Scientist: The target is a bacterial globin domain-containing protein: MSTGGEAVDRETMAAARASCDRCCAVPRFFEDFYNNFFARCPQARAMFARTDFERQHKLLRHAFGLLLNFPKQPAWEPTILARVAERHSRRDLGVDPSLYAPFIDALIETVRHCDPEFTPAVEDAWRKTVRKGVEYMQAKY

The starting binder is a nanobody: QVQLVESGGALVQPGGSLRLSCAASGFTVRDYTMRWYRQAPGKEREWVAGMAPGSGSTSYEDSVKGRFTISRDDARNTVYLQMNSLKPEDTAVYYCNVYTKREYWGQGTQVTVSS

The predicted pose of the binder on its target:
Amino acid sequence: MSTGGEAVDRETMAAARASCDRCCAVPRFFEDFYNNFFARCPQARAMFARTDFERQHKLLRHAFGLLLNFPKQPAWEPTILARVAERHSRRDLGVDPSLYAPFIDALIETVRHCDPEFTPAVEDAWRKTVRKGVEYMQAKY
Amino acid sequence: QVQLVESGGALVQPGGSLRLSCAASGFTVRDYTMRWYRQAPGKEREWVAGMAPGSGSTSYEDSVKGRFTISRDDARNTVYLQMNSLKPEDTAVYYCNVYTKREYWGQGTQVTVSS
Repeated sequence: MSTGGEAVDRETMAAARASCDRCCAVPRFFEDFYNNFFARCPQARAMFARTDFERQHKLLRHAFGLLLNFPKQPAWEPTILARVAERHSRRDLGVDPSLYAPFIDALIETVRHCDPEFTPAVEDAWRKTVRKGVEYMQAKY
Repeated sequence: QVQLVESGGALVQPGGSLRLSCAASGFTVRDYTMRWYRQAPGKEREWVAGMAPGSGSTSYEDSVKGRFTISRDDARNTVYLQMNSLKPEDTAVYYCNVYTKREYWGQGTQVTVSS
């Protein structure tokens, strides 16, 4: 189910990818993301009680890559995001879909915190680029 | 309490040089991403340069690349913007910026490049 609607334009995707690369190079980026996310959603903290955060940071970097590349995936191609979506669905981990909005808000706050090139245009690029993947994750609950 | 105080703005002739300073208090500049923005009359504030924490990489807006240099003095808790080969289009109020738990701006320092 790749939509035939308006695609995220290439400049927008490139800007978000570049911002992600800059942010991932900032040593505190992933730690700050989880701090911002847990501040917005204290109830999510219990889900990470036994988490090895060094490993979790690597998984999060990969997950951001999946979200940023999702809009350019052909509709007929299997997507790695499908495995992540199934993992988060009611059939597995049961991650409440209402957590995705604060997850994205925490991500944007952390990008604003860390990206040396942050502008409102950078924020817009992130939101547009990750929206389709987030909607896909929510639909697969 | 976080404060940022810019200084060093002046009137200079085209081709001249100027060094801006951003004295910071209430946080350690080495630990945060520091940025310079500028706002010309009648225009929106635009990003100019940034520096990531630590041994951090620097980034520059295309029109200033090669002419401007952002740097940091950790002992003085101060960030600098060295501006060389100044052009009239560099005329603006320059602002220092940081986001710690919230966004902070200095009051700005006026740079005017005119013959």

Where do they meet?

Colleague: Mainly at a helix end and the following loop, target residues Arg112 through Thr119, with another contact at target Val26. The binder uses all three CDRs plus framework residues Tyr37 and Trp47, and several of its hydrogen bonds go to the target's backbone. Numbering is sequential along each chain, with no antibody scheme. Every structure and outcome here is a computed prediction, not a measurement.

Scientist: Each step mutates the baseline, the best design so far. Would Arg35Tyr, in CDR1, make the binder better?

Colleague: Probably not; it looks far worse. Binder Arg35 hydrogen-bonds to the backbone of target Arg112 and Asp115 and rests against Pro116. With tyrosine, no reliable complex emerges. A rigid ring presumably cannot imitate a flexible, positive side chain reaching for backbone oxygens.

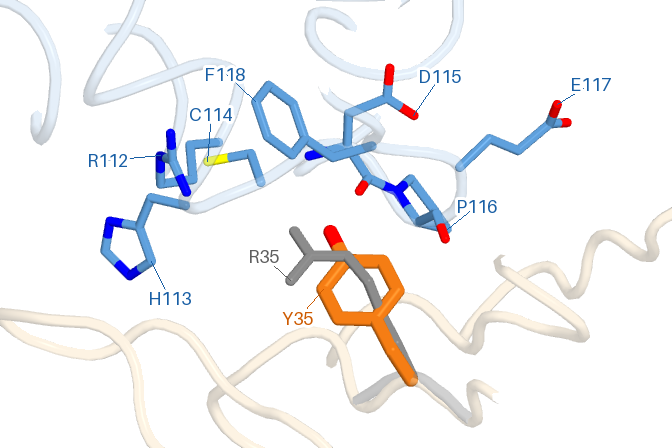
Arg35Tyr overlaid on the baseline pose near target Arg112 to Phe118, with the old side chain gray, the new one orange and target residues blue. Only one of the repeated predictions is pictured each time, with dashes for its possible hydrogen bonds; the discussion ignores those that don't recur across predictions.

Scientist: Does Arg35Lys reduce affinity for the target?

Colleague: No, predicted affinity seems steady. Lysine keeps both backbone bonds and the Pro116 contact, suggesting that a long, positive donor is what counts. Elsewhere, binder Tyr32 trades target His113 for Arg28, Tyr37 loses its bond to target Phe118, and Tyr99 stops packing against target Arg112. With no net gain, Arg35 stays.

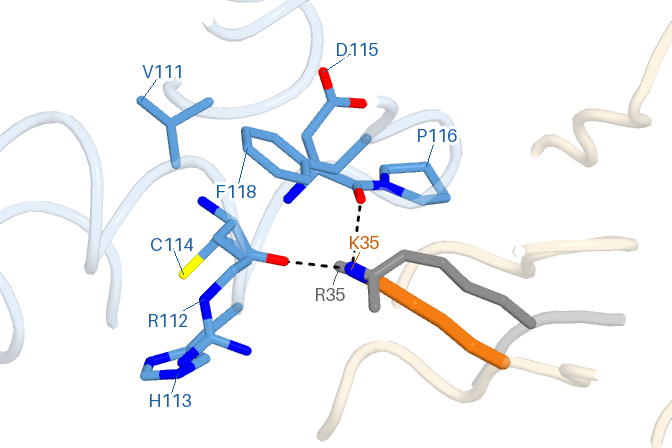
Arg35Lys beside target Arg112, Asp115 and Pro116.

Scientist: Does the Ala52Gln variant, in CDR2, show enhanced affinity over the baseline?

Colleague: No, it is predicted to be greatly diminished. Binder Ala52 only grazes target Val26 and Pro116, and the glutamine variant cannot be placed with confidence. The gap may be too tight and nonpolar for a longer amide.

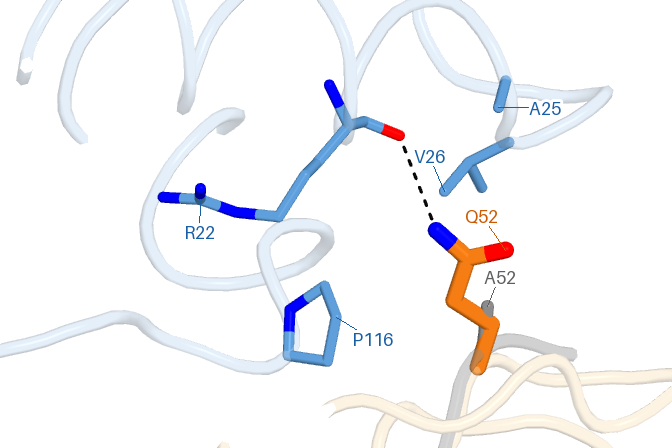
Ala52Gln near target Arg22, Ala25, Val26 and Pro116.

Scientist: Does Arg35His weaken binding?

Colleague: Yes, the prediction is that it weakens it sharply, leaving the binding geometry uncertain. Histidine can donate hydrogen bonds, but it is short and mostly neutral, so it probably cannot bridge the target's Arg112 and Asp115 backbone as arginine and lysine do.

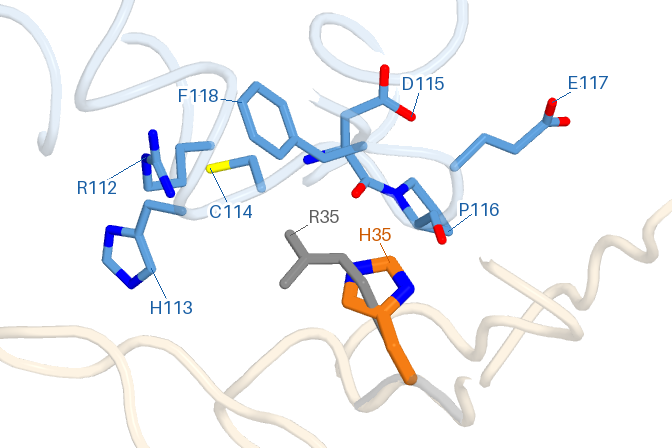
Arg35His overlaid on the baseline pose, with target Arg112, Asp115 and Pro116.

Scientist: Would you expect Tyr99Gln, in CDR3, to bind less well than the baseline?

Colleague: Yes, much weaker binding is expected. Binder Tyr99 lies against target Glu109, Arg112 and His113, and its backbone hydrogen-bonds to His113. Glutamine gives no dependable arrangement. It could in principle keep that backbone bond, so side-chain fit may be the problem.

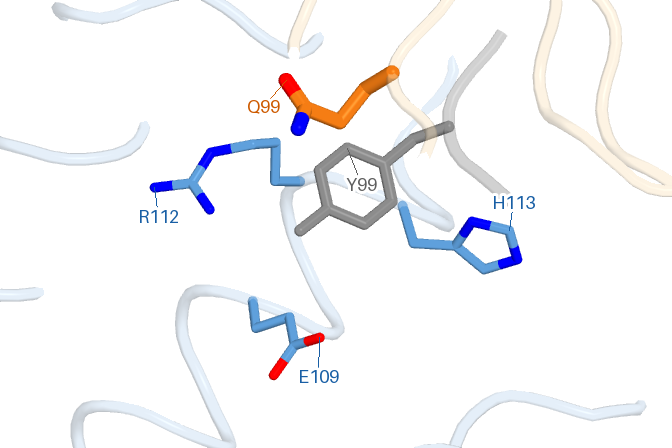
Tyr99Gln beside target Glu109, Arg112 and His113.

Scientist: Would Tyr99Leu improve the binder?

Colleague: Probably not; it also looks far worse, with no convincing docked structure. Leucine offers a nonpolar surface in place of the ring, but that alone seems insufficient against this polar stretch of target helix. Tyr99 stays.

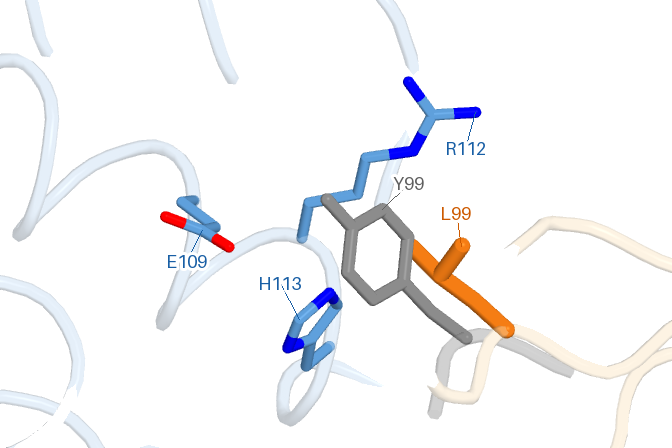
Tyr99Leu beside target Glu109, Arg112 and His113.

Scientist: Does Ser59Asn, in CDR2, lower affinity?

Colleague: Yes, predicted affinity decreases. Binder Ser59 touches target Glu117 and hydrogen-bonds to it, whereas the asparagine variant has no trustworthy pose. The amide may be wrongly shaped to keep that bond while offering little in return.

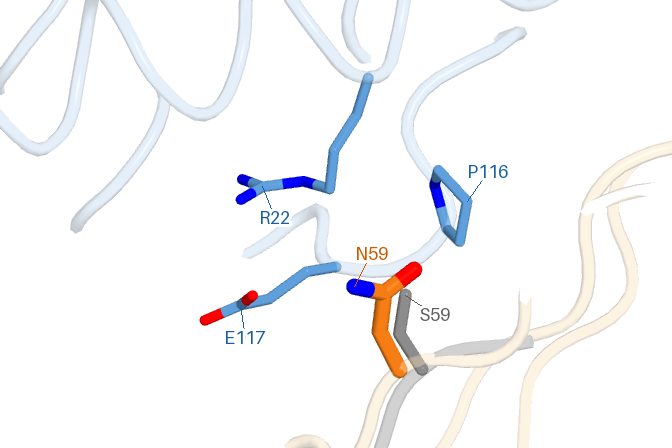
Ser59Asn near target Arg22, Pro116 and Glu117.

Scientist: Do Thr33Ile, Pro53Tyr and Tyr99Ser together enhance affinity?

Colleague: No, modelled affinity is greatly diminished. In the baseline, binder Thr33 in CDR1 bonds to the target's Cys114 backbone and packs against Cys114 and Pro116, while Pro53 in CDR2 meets target Val26. The variant finds no clear placement. Isoleucine lacks threonine's hydroxyl, tyrosine adds bulk at 53, and serine removes the ring at 99, but no single mutation can be blamed.

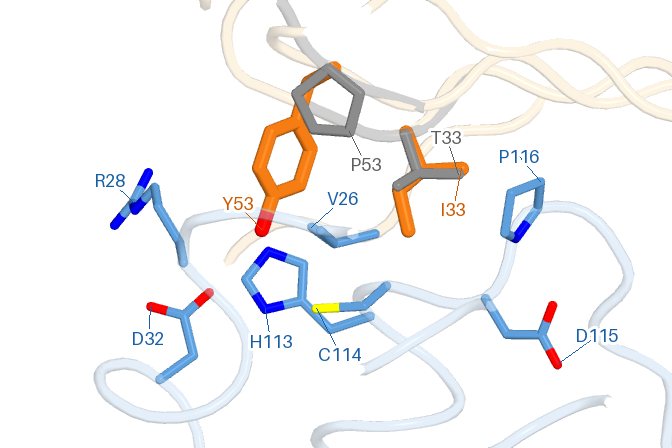
Pro53Tyr and Thr33Ile overlaid on the baseline pose, with target Val26, Asp32, Cys114 and Pro116.

Scientist: Does Ser59Tyr cost the binder affinity?

Colleague: No, it raises predicted affinity. Binder Tyr59 gives up serine's bond to target Glu117 and lies against Arg22 and Pro116 instead. Aromatic faces pair well with arginine and proline, which plausibly outweighs that loss, even though binder Tyr32 and Tyr99 also lose contact with target His113 and Glu109, respectively. This becomes the baseline.

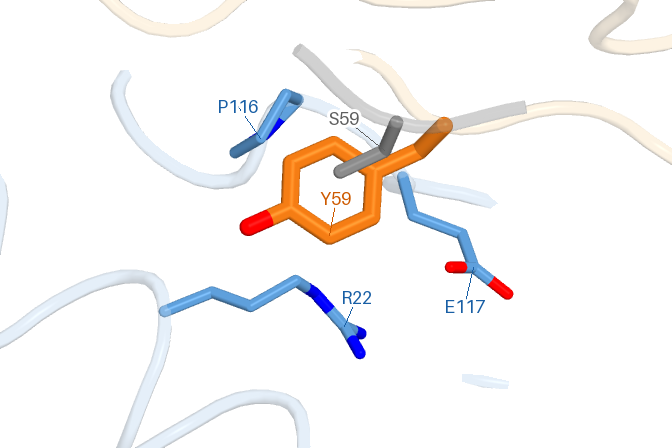
Ser59Tyr with target Arg22, Pro116 and Glu117.

Scientist: Should we anticipate weaker binding from Arg35Phe?

Colleague: Yes, far weaker binding is predicted, and the complex is poorly defined. Phenylalanine's side chain has no donor for the backbone of target Arg112 and Asp115. All three rings tried here fare badly, consistent with a need for reach and positive charge.

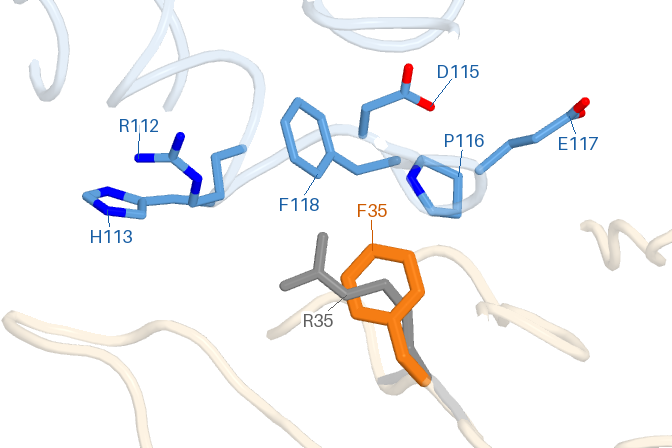
Arg35Phe overlaid on the baseline pose, with target Arg112, Asp115, Pro116 and Phe118.

Scientist: Would Lys101His, in CDR3, make a better binder?

Colleague: Probably not; it looks about the same. Neither side chain holds a steady contact with the target, which may be why the swap matters so little. The baseline keeps Lys101.

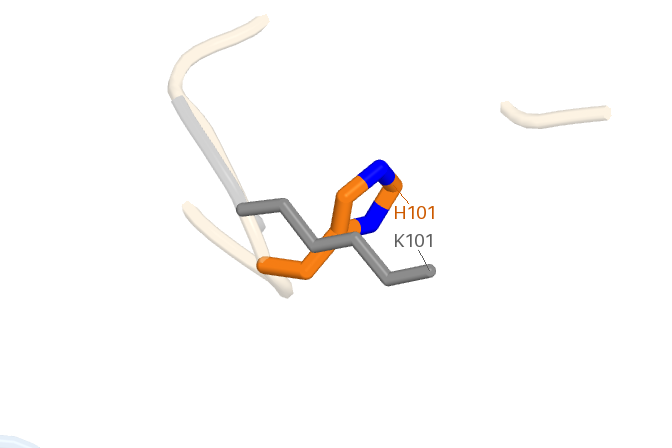
Lys101His, with no target residue close enough to be drawn.

Scientist: Do Pro53Lys, Tyr99Asn and Lys101His together reduce affinity?

Colleague: No, computed affinity increases. Binder Lys53 keeps proline's contact with target Val26 and adds a salt bridge to Asp32 and a hydrogen bond to His113. Asn99 still packs against target His113, bonds to it through its own backbone, and also meets Arg112. His101 just brushes target Glu109, and binder Tyr32 regains its His113 contact.

Lysine's new polar contacts are an appealing explanation, but this step cannot divide the credit. Nor do the contacts explain why asparagine is tolerated at 99 when glutamine and leucine fare badly in the starting design. All three mutations enter the baseline.

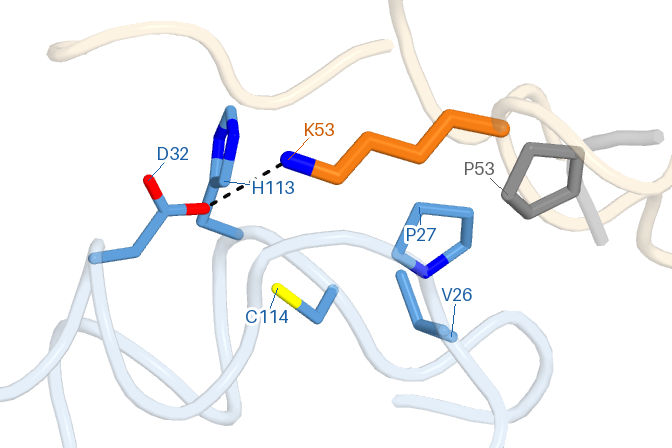
Pro53Lys with target Val26, Asp32 and His113.

Scientist: Does combining Thr33Pro, Asn99Arg and His101Ile give enhanced affinity?

Colleague: No, predicted affinity is much diminished, and no firm binding mode appears. Proline removes the hydroxyl and backbone NH at binder position 33, where threonine bonds to target Cys114. Arginine at 99 would bring positive charge close to target Arg112, while isoleucine replaces a histidine that hardly reaches Glu109. The first two look like the larger risks, but their effects cannot be separated.

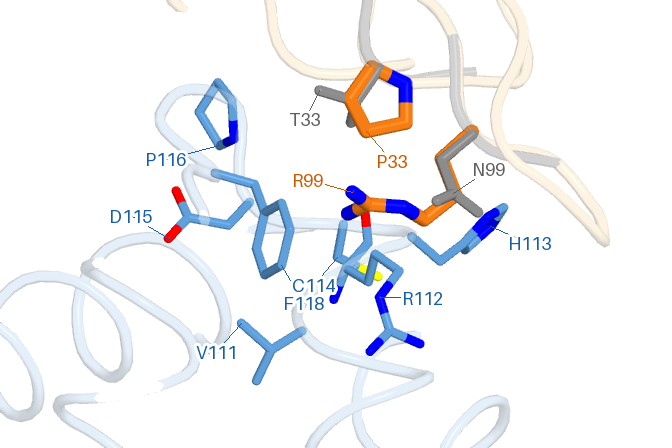
Thr33Pro and Asn99Arg overlaid on the baseline pose, with target Arg112, His113, Cys114 and Pro116.

Scientist: Does Tyr59Asn reduce affinity?

Colleague: Yes, it reduces it greatly in the prediction, which no longer settles on a pose. A small amide probably cannot cover target Arg22 and Pro116 as the ring does. Asparagine at this binder position now trails both serine and tyrosine.

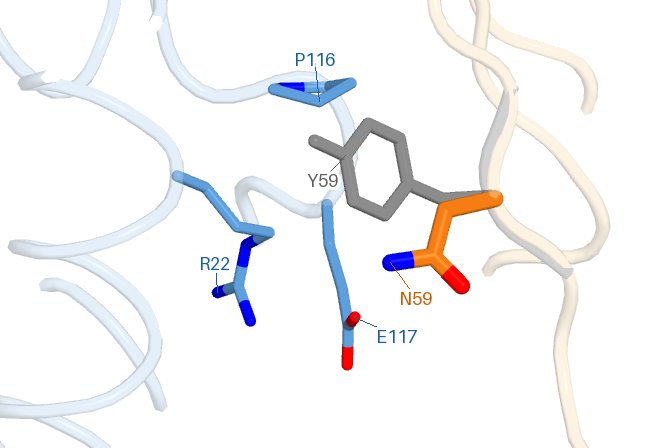
Tyr59Asn overlaid on the baseline pose, with target Arg22, Pro116 and Glu117.

Scientist: Would you anticipate Lys53Asn binding less well than the baseline?

Colleague: Yes, much weaker binding is anticipated, with no credible model of the complex. Asparagine is neutral, so it cannot form the salt bridge to target Asp32, and it is probably too short to span Val26 and His113. That supports a real role for binder Lys53 in this baseline, though it does not measure lysine's advantage over proline.

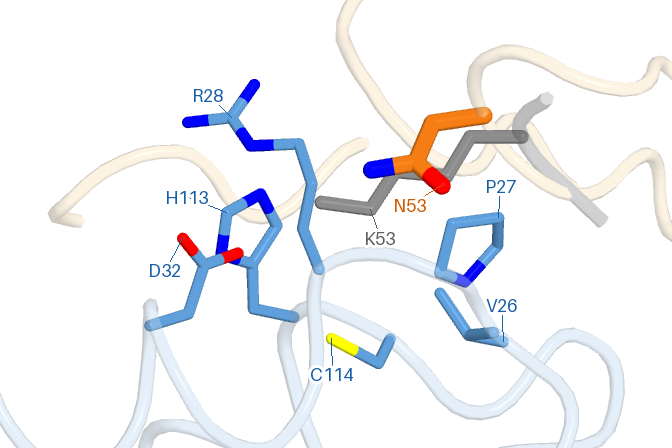
Lys53Asn near target Val26, Asp32 and His113.

Scientist: Would Gly54Tyr, in CDR2, make the binder better?

Colleague: Probably, yes. Binder Gly54 only skims target Pro27. Tyrosine packs against Pro27 and Arg28 and hydrogen-bonds to Arg28, while neighboring binder Ser55 gains a contact with Pro27. As at position 59, the gain seems to come from setting an aromatic ring against a proline and an arginine. Tyr54 joins the baseline.

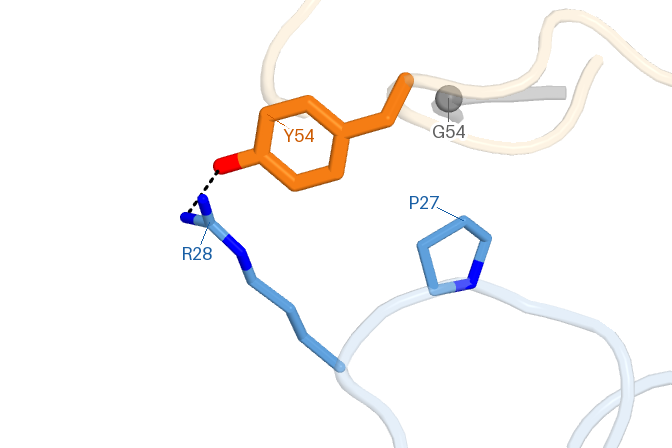
Gly54Tyr with target Pro27 and Arg28.

Scientist: Does Met51Trp, also in CDR2, lower affinity?

Colleague: Yes, predicted affinity drops steeply, and the binder's placement becomes unreliable. Binder Met51 makes only glancing contact with target Pro116, so the contacts do not explain this. The bulky ring might disturb the nanobody's own packing beneath CDR2.

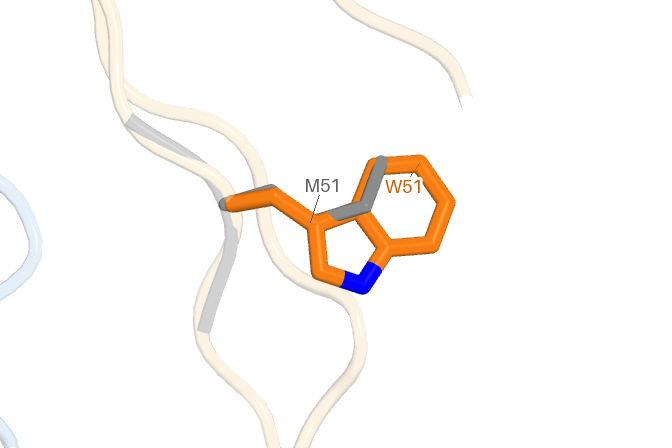
Met51Trp overlaid on the baseline pose, with no target residue close enough to be drawn.

Scientist: Does the Tyr59Leu variant show enhanced affinity?

Colleague: No, it is predicted to be far lower, without a well-supported pose. Leucine is hydrophobic but branched, so it probably lacks the broad, flat face that tyrosine presents to target Arg22 and Pro116. Tyr59 stays.

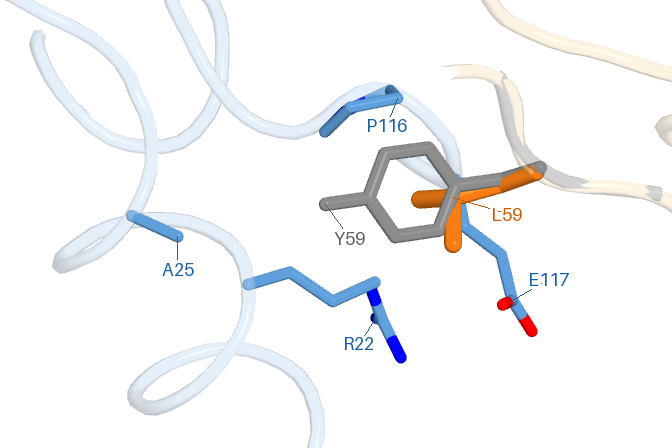
Tyr59Leu overlaid on the baseline pose, with target Arg22, Ala25, Pro116 and Glu117.

Scientist: Which design comes out best overall?

Colleague: The one carrying Pro53Lys, Gly54Tyr, Ser59Tyr, Tyr99Asn and Lys101His. It is predicted to be far better than the start, with a confidently modelled interface.

Its sequence is: QVQLVESGGALVQPGGSLRLSCAASGFTVRDYTMRWYRQAPGKEREWVAGMAKYSGSTYYEDSVKGRFTISRDDARNTVYLQMNSLKPEDTAVYYCNVNTHREYWGQGTQVTVSS

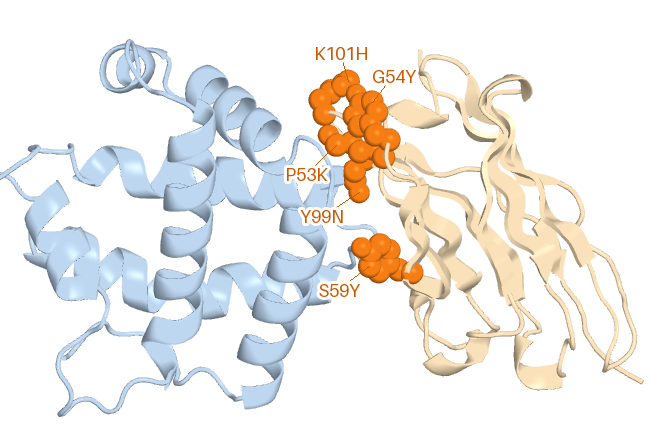
The whole final complex, with the target pale blue, the binder pale orange and side chains that differ from the start as orange spheres.

Scientist: So what does this target want from a binder?

Colleague: The predictions favor keeping hydrogen bonds to the target's backbone from Arg112 to Phe118, supplied by binder Thr33, Arg35, Tyr37 and Trp47. Position 35 needs a long, positive donor, either arginine or lysine. Thr33 changes only alongside other mutations, and Tyr37 and Trp47 never change, so their importance is inferred from contacts.

Around that core, the predictions favor tyrosine at binder 59 against target Arg22 and Pro116, tyrosine at 54 against Pro27 and Arg28, and lysine at 53 reaching Asp32 and His113. Binder position 99 bonds to target His113 and accepts tyrosine or, with the accompanying mutations, asparagine. Position 101 seems indifferent between lysine and histidine.

They disfavor rings at binder 35, glutamine or leucine at 99, asparagine at 53 or 59, and leucine at 59. They also disfavor tryptophan at 51 and glutamine at 52, so a residue that makes little contact does not necessarily have room to grow.